Biochemist: What is the target, and where does the binder sit?

Structural biologist: It is a putative pre-16S rRNA nuclease from the Nitrospinae/Tectomicrobia group. A 63-residue minibinder lays two helices across a site made of helices, a short stretch of strand and loops. Every structure and outcome here is computed, not measured at the bench.

Biochemist: The target sequence is: MSHPRILGMDFGEKRIGLAISDSLGLTSQPLGLIERRSDAQLLEEMSGIIREHHVHLLVVGHPVGLSNRDTSIAKRTRRVVKFLRNNLEIPIEKWDERLSTTQADRVLNEMETRPSRKRKKRDVIAAQLILQAYLDRQNMKRPIPHD

The starting binder is: QDRETARVYFYVHYLNFKTVERRLRREAASGDPAAARRLLRAFRAEWRRIVRPYRKNQPFLFQ

Predicted starting complex, target first:
């Protein structure tokens, strides 16, 4: 039997970035994007991914430190997470994503990514980094006492 | 365009791989060496499986 997978998710303005754990639960891999059209469409695509990859946990980035313009996105994200929690059969854990977006932008800048495609890549990379941080915490041999 | 996306995602995955590999090597040196070495071998095998399509389709990543 394959090891159950963990799915990482980052909410962008128009898209949702996805990442998935490797078969050993040690590193995150890019998975793709979902266009945000409707709650029903999102649920259908998420259910398919969960079934296909045997996902047992969803880790969702939680937007914090937002400007006034970003307040509506944070509200929509919380509403969508609540909708998914009520309709998916796997648990959802929230993860503080304040650093992952900055890290994603740094990676894209270092790789000289063209601006027209930067936004889509950023959402997937942010999901990768969110999931990787979660995996690193779960796989630590000894928790840091003061965390 | 697909190549550029593959390059960026591979770079992030590679950085994550190196970080985890370094941790496992440290644990193999100081903890339960047999268990840590088994996991490190499995992890390197998983990485080889993950990179195989990149070696075939984007060989420039491995220069």
């Amino acid at each position: 039997m394959s090891h159950p997978r963990i799915l990482g998710m980052d909410f962008g303005e128009k898209r949702i970035g996805l990442a998935i754990s490797d078969s050993l639960g040690l590193t995150s891999q890019p998975l793709g994007l979902i266009e945000r059209r409707s709650d029903a469409q999102l649920l259908e695509e998420m259910s398919g991914i969960i079934r296909e990859h045997h996902v047992h946990l969803l880790v969702v980035g939680h937007p914090v430190g937002l400007s006034n313009r970003d307040t509506s996105i944070a509200k929509r994200t919380r509403r969508v997470v609540k909708f998914l929690r009520n309709n998916l059969e796997i648990p959802i854990e929230k993860w503080d994503e304040r650093l992952s977006t900055t890290q994603a932008d740094r990676v894209l800048n270092e790789m000289e990514t063209r601006p027209s495609r930067k936004r889509k890549k950023r959402d997937v990379i942010a999901a990768q980094l969110i999931l990787q941080a979660y995996l690193d915490r779960q796989n630590m041999k000894r928790p840091i006492p003061h965390d | 365009q697909d190549r550029e996306t593959a390059r960026v995602y591979f770079y992030v995955h590679y950085l994550n791989f190196k970080t985890v590999e370094r941790r496992l090597r440290r644990e193999a040196a100081s903890g339960d060496p047999a268990a840590a070495r088994r996991l490190l071998r499995a992890f390197r095998a998983e990485w080889r499986r993950i990179v195989r399509p990149y070696r075939k389709n984007q060989p420039f990543l491995f220069q």

What does Glu46Leu do in the binder's second helix?

Structural biologist: It is predicted to diminish binding sharply. Glu46 hydrogen-bonds to target Ser23, including its backbone, and rests against Leu24. Leucine cannot form those bonds, which may be why the variant has no reliable placement.

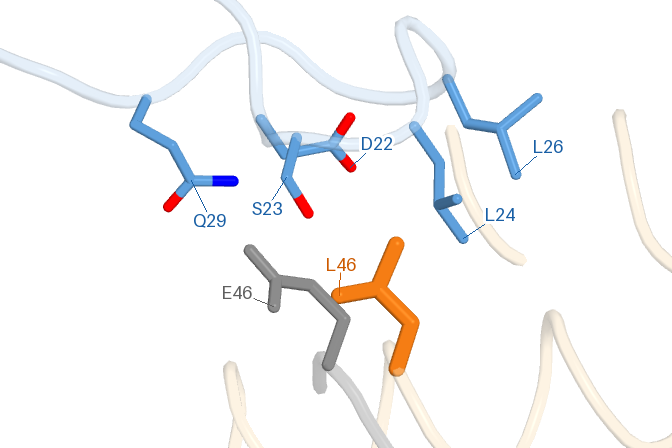
Glu46Leu near target Asp22, Ser23 and Leu24, with the old side chain gray, the new one orange and target residues blue. These views use one predicted model apiece and draw its polar contacts as dashes; the discussion ignores those that don't recur across predictions.

Biochemist: And Tyr11Lys, in the first helix?

Structural biologist: Predicted binding is essentially unchanged. Tyrosine lies against target Val107 and Met111, while lysine keeps only Met111, so the ring seems dispensable. We keep the starting design.

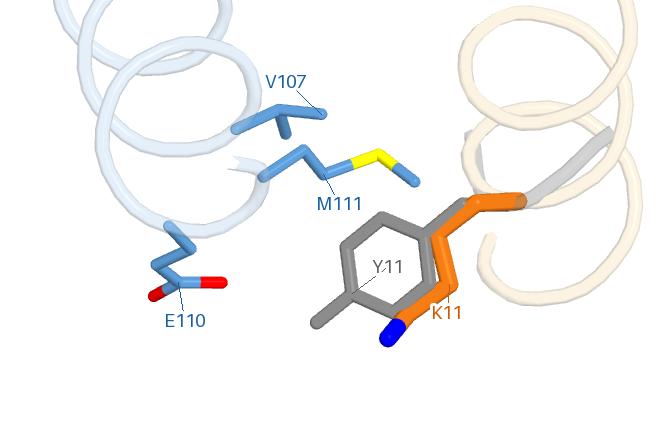
Tyr11Lys beside target Val107, Glu110 and Met111.

Biochemist: What about Asn16Leu, further along that helix?

Structural biologist: This is predicted to boost binding, and becomes the current lead. Leucine still packs against target Gln132 but gives up asparagine's hydrogen bond to it. Binder His13 and Val20 also lose contacts with target Thr27. Burying a nonpolar side chain may help, though the contacts don't explain the gain.

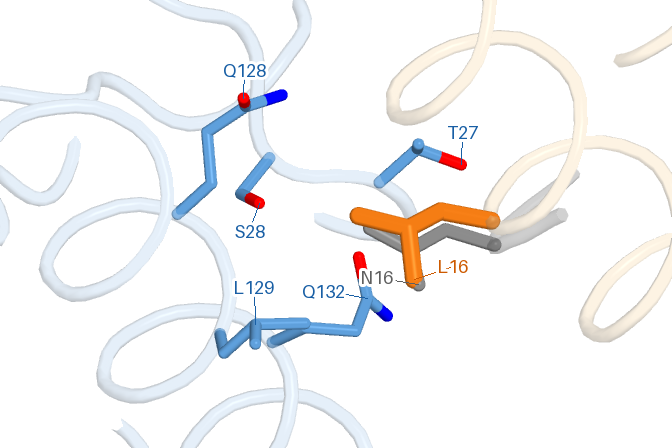
Asn16Leu among target Gln128, Leu129 and Gln132.

Biochemist: Suppose we combine His13Gln and Arg23Ile in the first helix?

Structural biologist: The pair is predicted to diminish binding greatly, with no dependable pose. In the current lead, His13 sits against target Gln29 and Pro30, and Arg23 grazes Leu26 and Asn139. Neither substitution can be singled out.

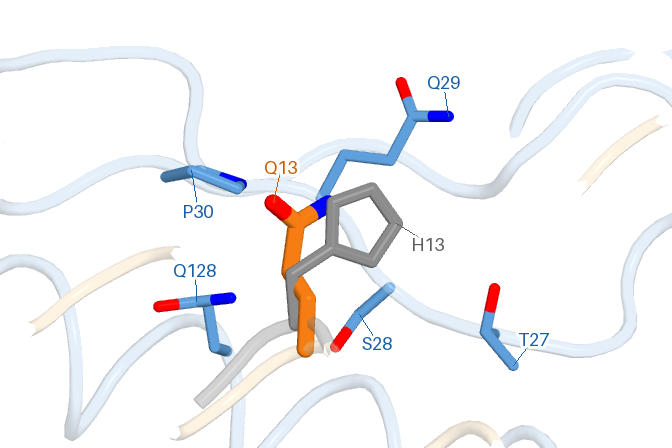
His13Gln near target Gln29, Pro30 and Gln128.

Biochemist: How does Glu46Leu fare now that Leu16 is present?

Structural biologist: Again it is predicted to diminish binding severely, and the binder's position is uncertain. The current lead retains the hydrogen bonds from Glu46 to target Ser23, so their loss remains the likely cause.

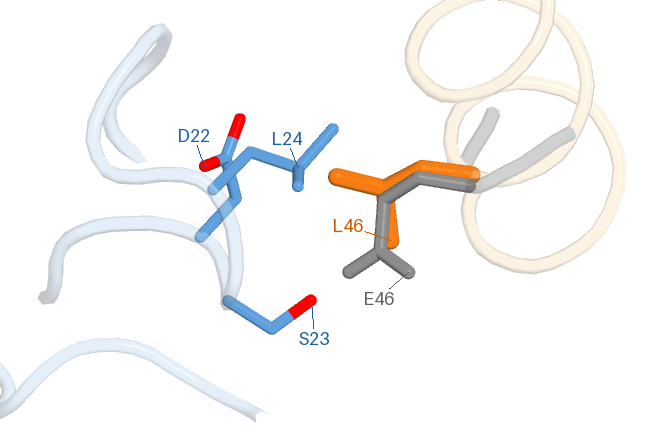
Glu46Leu beside target Asp22, Ser23 and Leu24.

Biochemist: What happens with Arg7Trp, early in the first helix?

Structural biologist: It is predicted to diminish binding. Arginine only brushes target Met111, whereas tryptophan packs against it. Binder Glu4 gains a salt bridge to target Arg117 but loses contact with Thr113. The added packing apparently brings no net benefit.

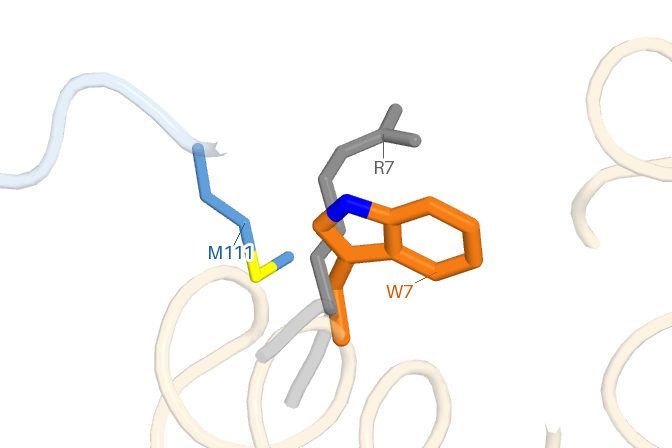
Arg7Trp next to target Met111.

Biochemist: And Arg7Gly?

Structural biologist: That too is predicted to diminish binding. Glycine still grazes target Met111, but binder Glu4 comes away from target Thr113 and Lys121. Since both replacements disturb Glu4, arginine may help position this end of the helix.

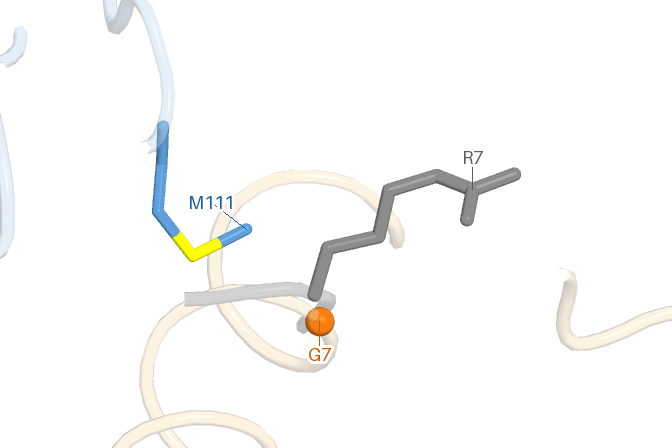
Arg7Gly next to target Met111.

Biochemist: What of Phe17His with Phe43Trp, one in each helix?

Structural biologist: Together they are predicted to diminish binding substantially. Position 17 still just reaches target Thr27, and tryptophan covers Leu24, Leu26 and Thr27 as phenylalanine does. Binder Tyr9 loses target Lys121, while Arg7 and Val20 gain contacts. None of this clearly explains the drop.

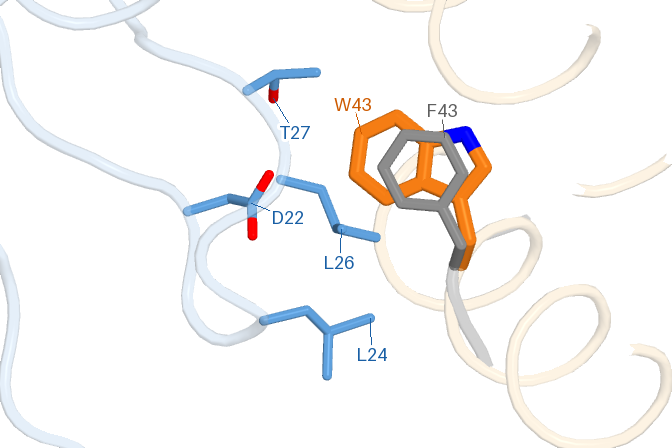
Phe43Trp against target Leu24, Leu26 and Thr27.

Biochemist: How about Leu24Ile in the binder's first helix?

Structural biologist: It is predicted to diminish binding steeply, leaving no trustworthy pose. The leucine makes only glancing contact with target Leu26 and Ile144. Isoleucine branches nearer the backbone and might upset the binder's own packing, but that is conjecture.

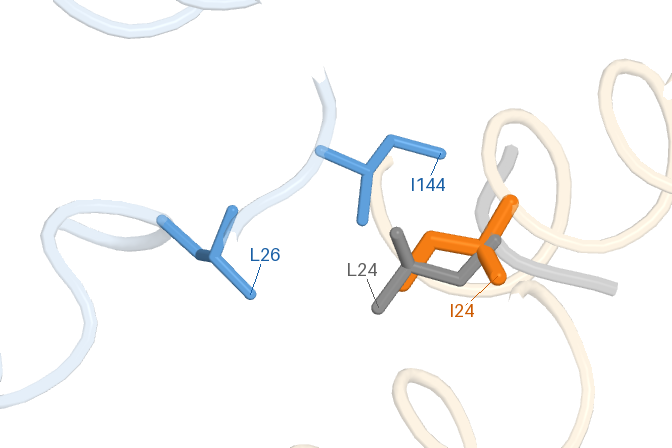
Binder Leu24Ile near target Leu26 and Ile144.

Biochemist: What do His13Asp and Thr19Arg do together?

Structural biologist: They are predicted to boost binding greatly, and this variant becomes the current lead. Position 13 trades packing against target Gln29 and Pro30 for a hydrogen bond to Gln128. Thr19 has no lasting contact, whereas the longer, positive arginine forms a salt bridge with target Asp136. Binder Arg7, Leu16 and Val20 gain packing, though Tyr9 loses some. Both new polar links plausibly help, but this variant cannot divide the credit.

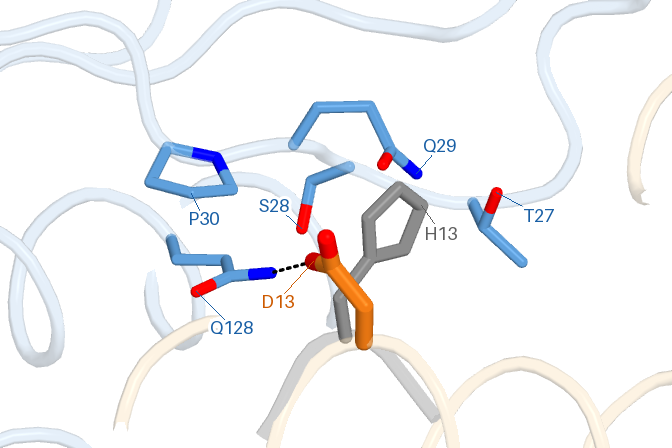
His13Asp among target Gln29, Pro30 and Gln128.

Biochemist: What does Tyr11Lys do in this setting?

Structural biologist: Once more, predicted binding hardly moves. Here tyrosine packs against target Val107 and Met111 and hydrogen-bonds to Glu110. Lysine holds none of these, and binder Arg7 slips off Met111, suggesting this edge contributes little. Tyr11 stays.

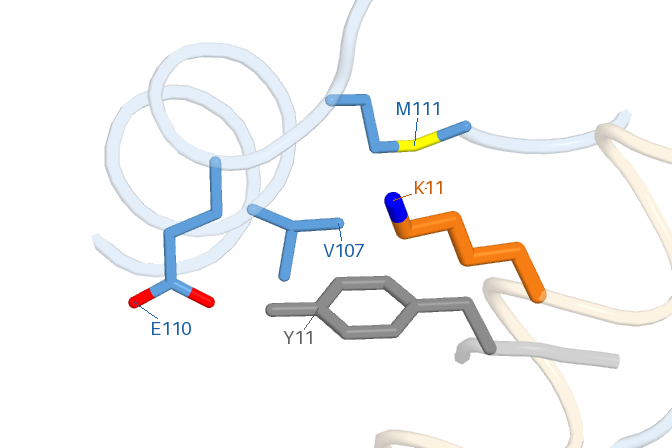
Tyr11Lys near target Val107, Glu110 and Met111.

Biochemist: And Val8Ala, a helical turn earlier?

Structural biologist: It is predicted to leave binding about level. Valine nestles among target Leu108, Met111, Lys121 and Ile125, while alanine reaches only Met111. Binder Asp2 also loses its salt bridge to target Arg117. A smaller side chain seems tolerated, but the current lead keeps valine.

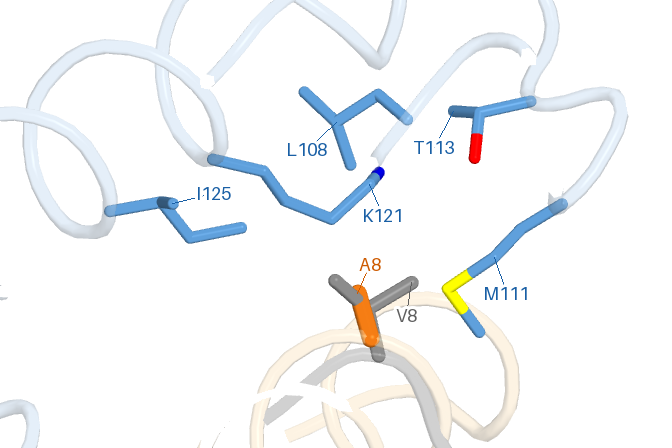
Val8Ala amid target Leu108, Met111, Lys121 and Ile125.

Biochemist: What about Val8Trp with Arg19Met?

Structural biologist: A large loss: the pair is predicted to diminish binding. Tryptophan lies against target Glu110, Met111 and Arg114, away from Leu108 and Ile125, perhaps because it cannot fit valine's niche. Uncharged methionine swaps the Asp136 salt bridge for contact with target Gln103. Either change could be responsible.

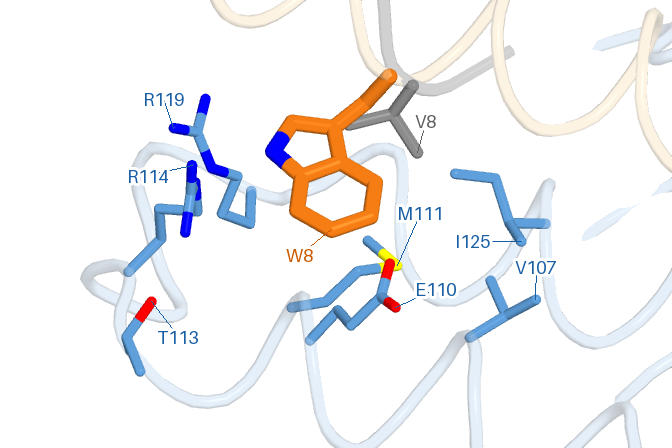
Val8Trp beside target Glu110, Met111 and Arg114.

Biochemist: And Tyr9Phe with Phe43Leu?

Structural biologist: This variant is predicted to diminish binding. Phe9 keeps tyrosine's contacts with target Pro30, Val124 and Ile125 and adds Lys121. Leu43 holds target Leu26 but releases Leu24 and Thr27, and binder Glu46 loses its bond to the Ser23 backbone. Poorer coverage of that loop is a plausible cause, though the substitutions are not separated.

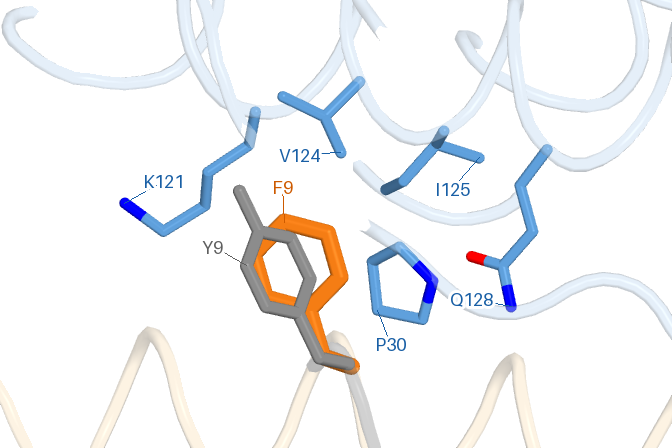
Tyr9Phe against target Pro30, Lys121, Val124 and Ile125.

Biochemist: What does Asp13Asn do alone?

Structural biologist: It is predicted to diminish binding markedly. Asparagine keeps a hydrogen bond to target Gln128 and adds another to Gln29, yet binder Asp2 loses target Arg117 and Val8 loses Ile125. The side chains are similar in size, so aspartate's charge, or its ability to accept hydrogen bonds at both oxygens, probably matters.

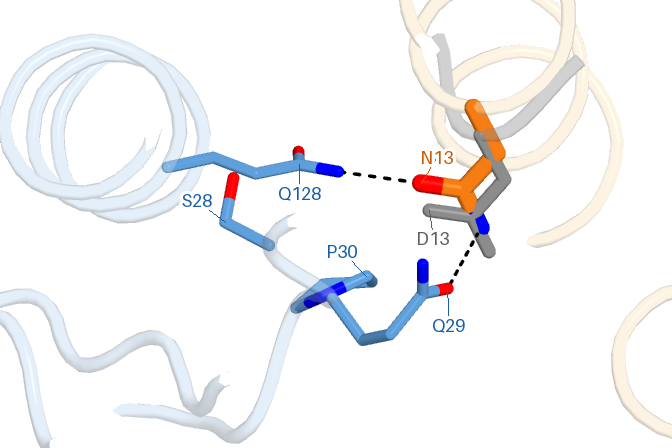
Asp13Asn near target Gln29, Pro30 and Gln128.

Biochemist: How does Phe43Leu fare alongside Glu46Arg?

Structural biologist: The combination is predicted to diminish binding heavily. Glu46 sits near the like charge of target Asp22, and arginine turns that into a salt bridge. However, it abandons target Ser23 and Leu24, while Leu43 again retains only Leu26. Given the Glu46Leu results, the Ser23 bonds may outweigh charge pairing, although Leu43 could share the blame.

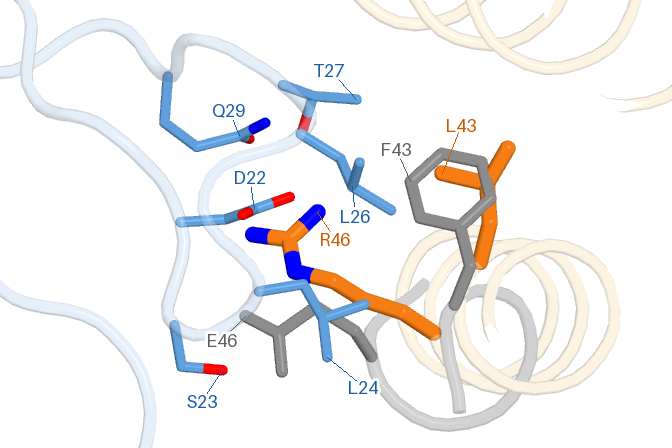
Glu46Arg and Phe43Leu along target Asp22, Ser23, Leu24, Leu26 and Thr27.

Biochemist: And Val12Ser with Leu16Asn?

Structural biologist: No real change in binding is predicted, so the current lead stands. Valine's packing against target Ile125 and Gln128 gives way to a serine hydrogen bond with Gln128. Asn16 loses leucine's Gln128 contact but hydrogen-bonds to target Gln132 and the Ser28 backbone. Polar bonds may offset the lost packing, so leucine's earlier advantage appears to depend on its neighbours.

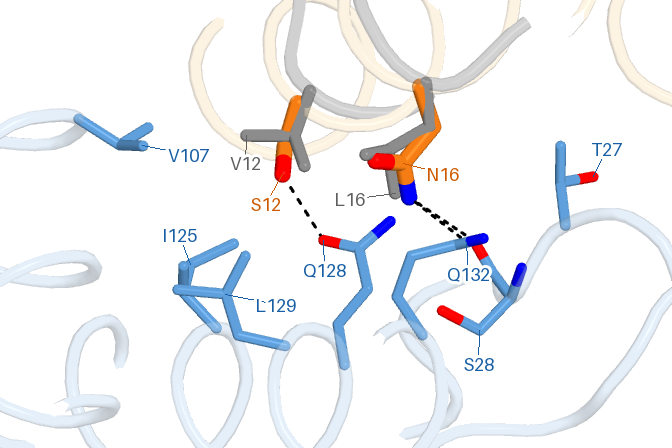
Leu16Asn and Val12Ser among target Ser28, Ile125, Gln128 and Gln132.

Biochemist: Which design comes out best overall?

Structural biologist: The one carrying His13Asp, Asn16Leu and Thr19Arg. It has a confidently modelled interface and is predicted to bind far better than the start.

Its sequence is: QDRETARVYFYVDYLLFKRVERRLRREAASGDPAAARRLLRAFRAEWRRIVRPYRKNQPFLFQ

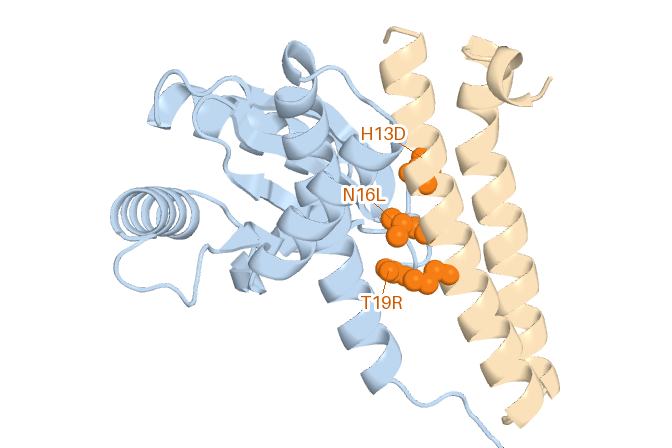
The final complex, with the target pale blue, the binder pale orange and side chains that differ from the start as orange spheres.

Biochemist: So what does this target want from a binder?

Structural biologist: The predictions favor polar anchors around a nonpolar core. On the binder's first helix, that means Asp13 facing target Gln128, together with Arg19 reaching Asp136, although arginine's own share is unresolved. Val8, Tyr9 and Val12 cover the patch around target Ile125. Position 8 tolerates alanine, position 11 is permissive, and positions 12 and 16 accept either the nonpolar pair or serine with asparagine.

On the second helix, they favor Glu46 bonding to target Ser23 and, less certainly, Phe43 spanning Leu24, Leu26 and Thr27. They argue against leucine at binder position 46, asparagine at 13, isoleucine at 24, and tryptophan or glycine at 7. Tryptophan at 8 or 43, leucine at 43 and arginine at 46 are also suspect, though each appears only alongside another substitution.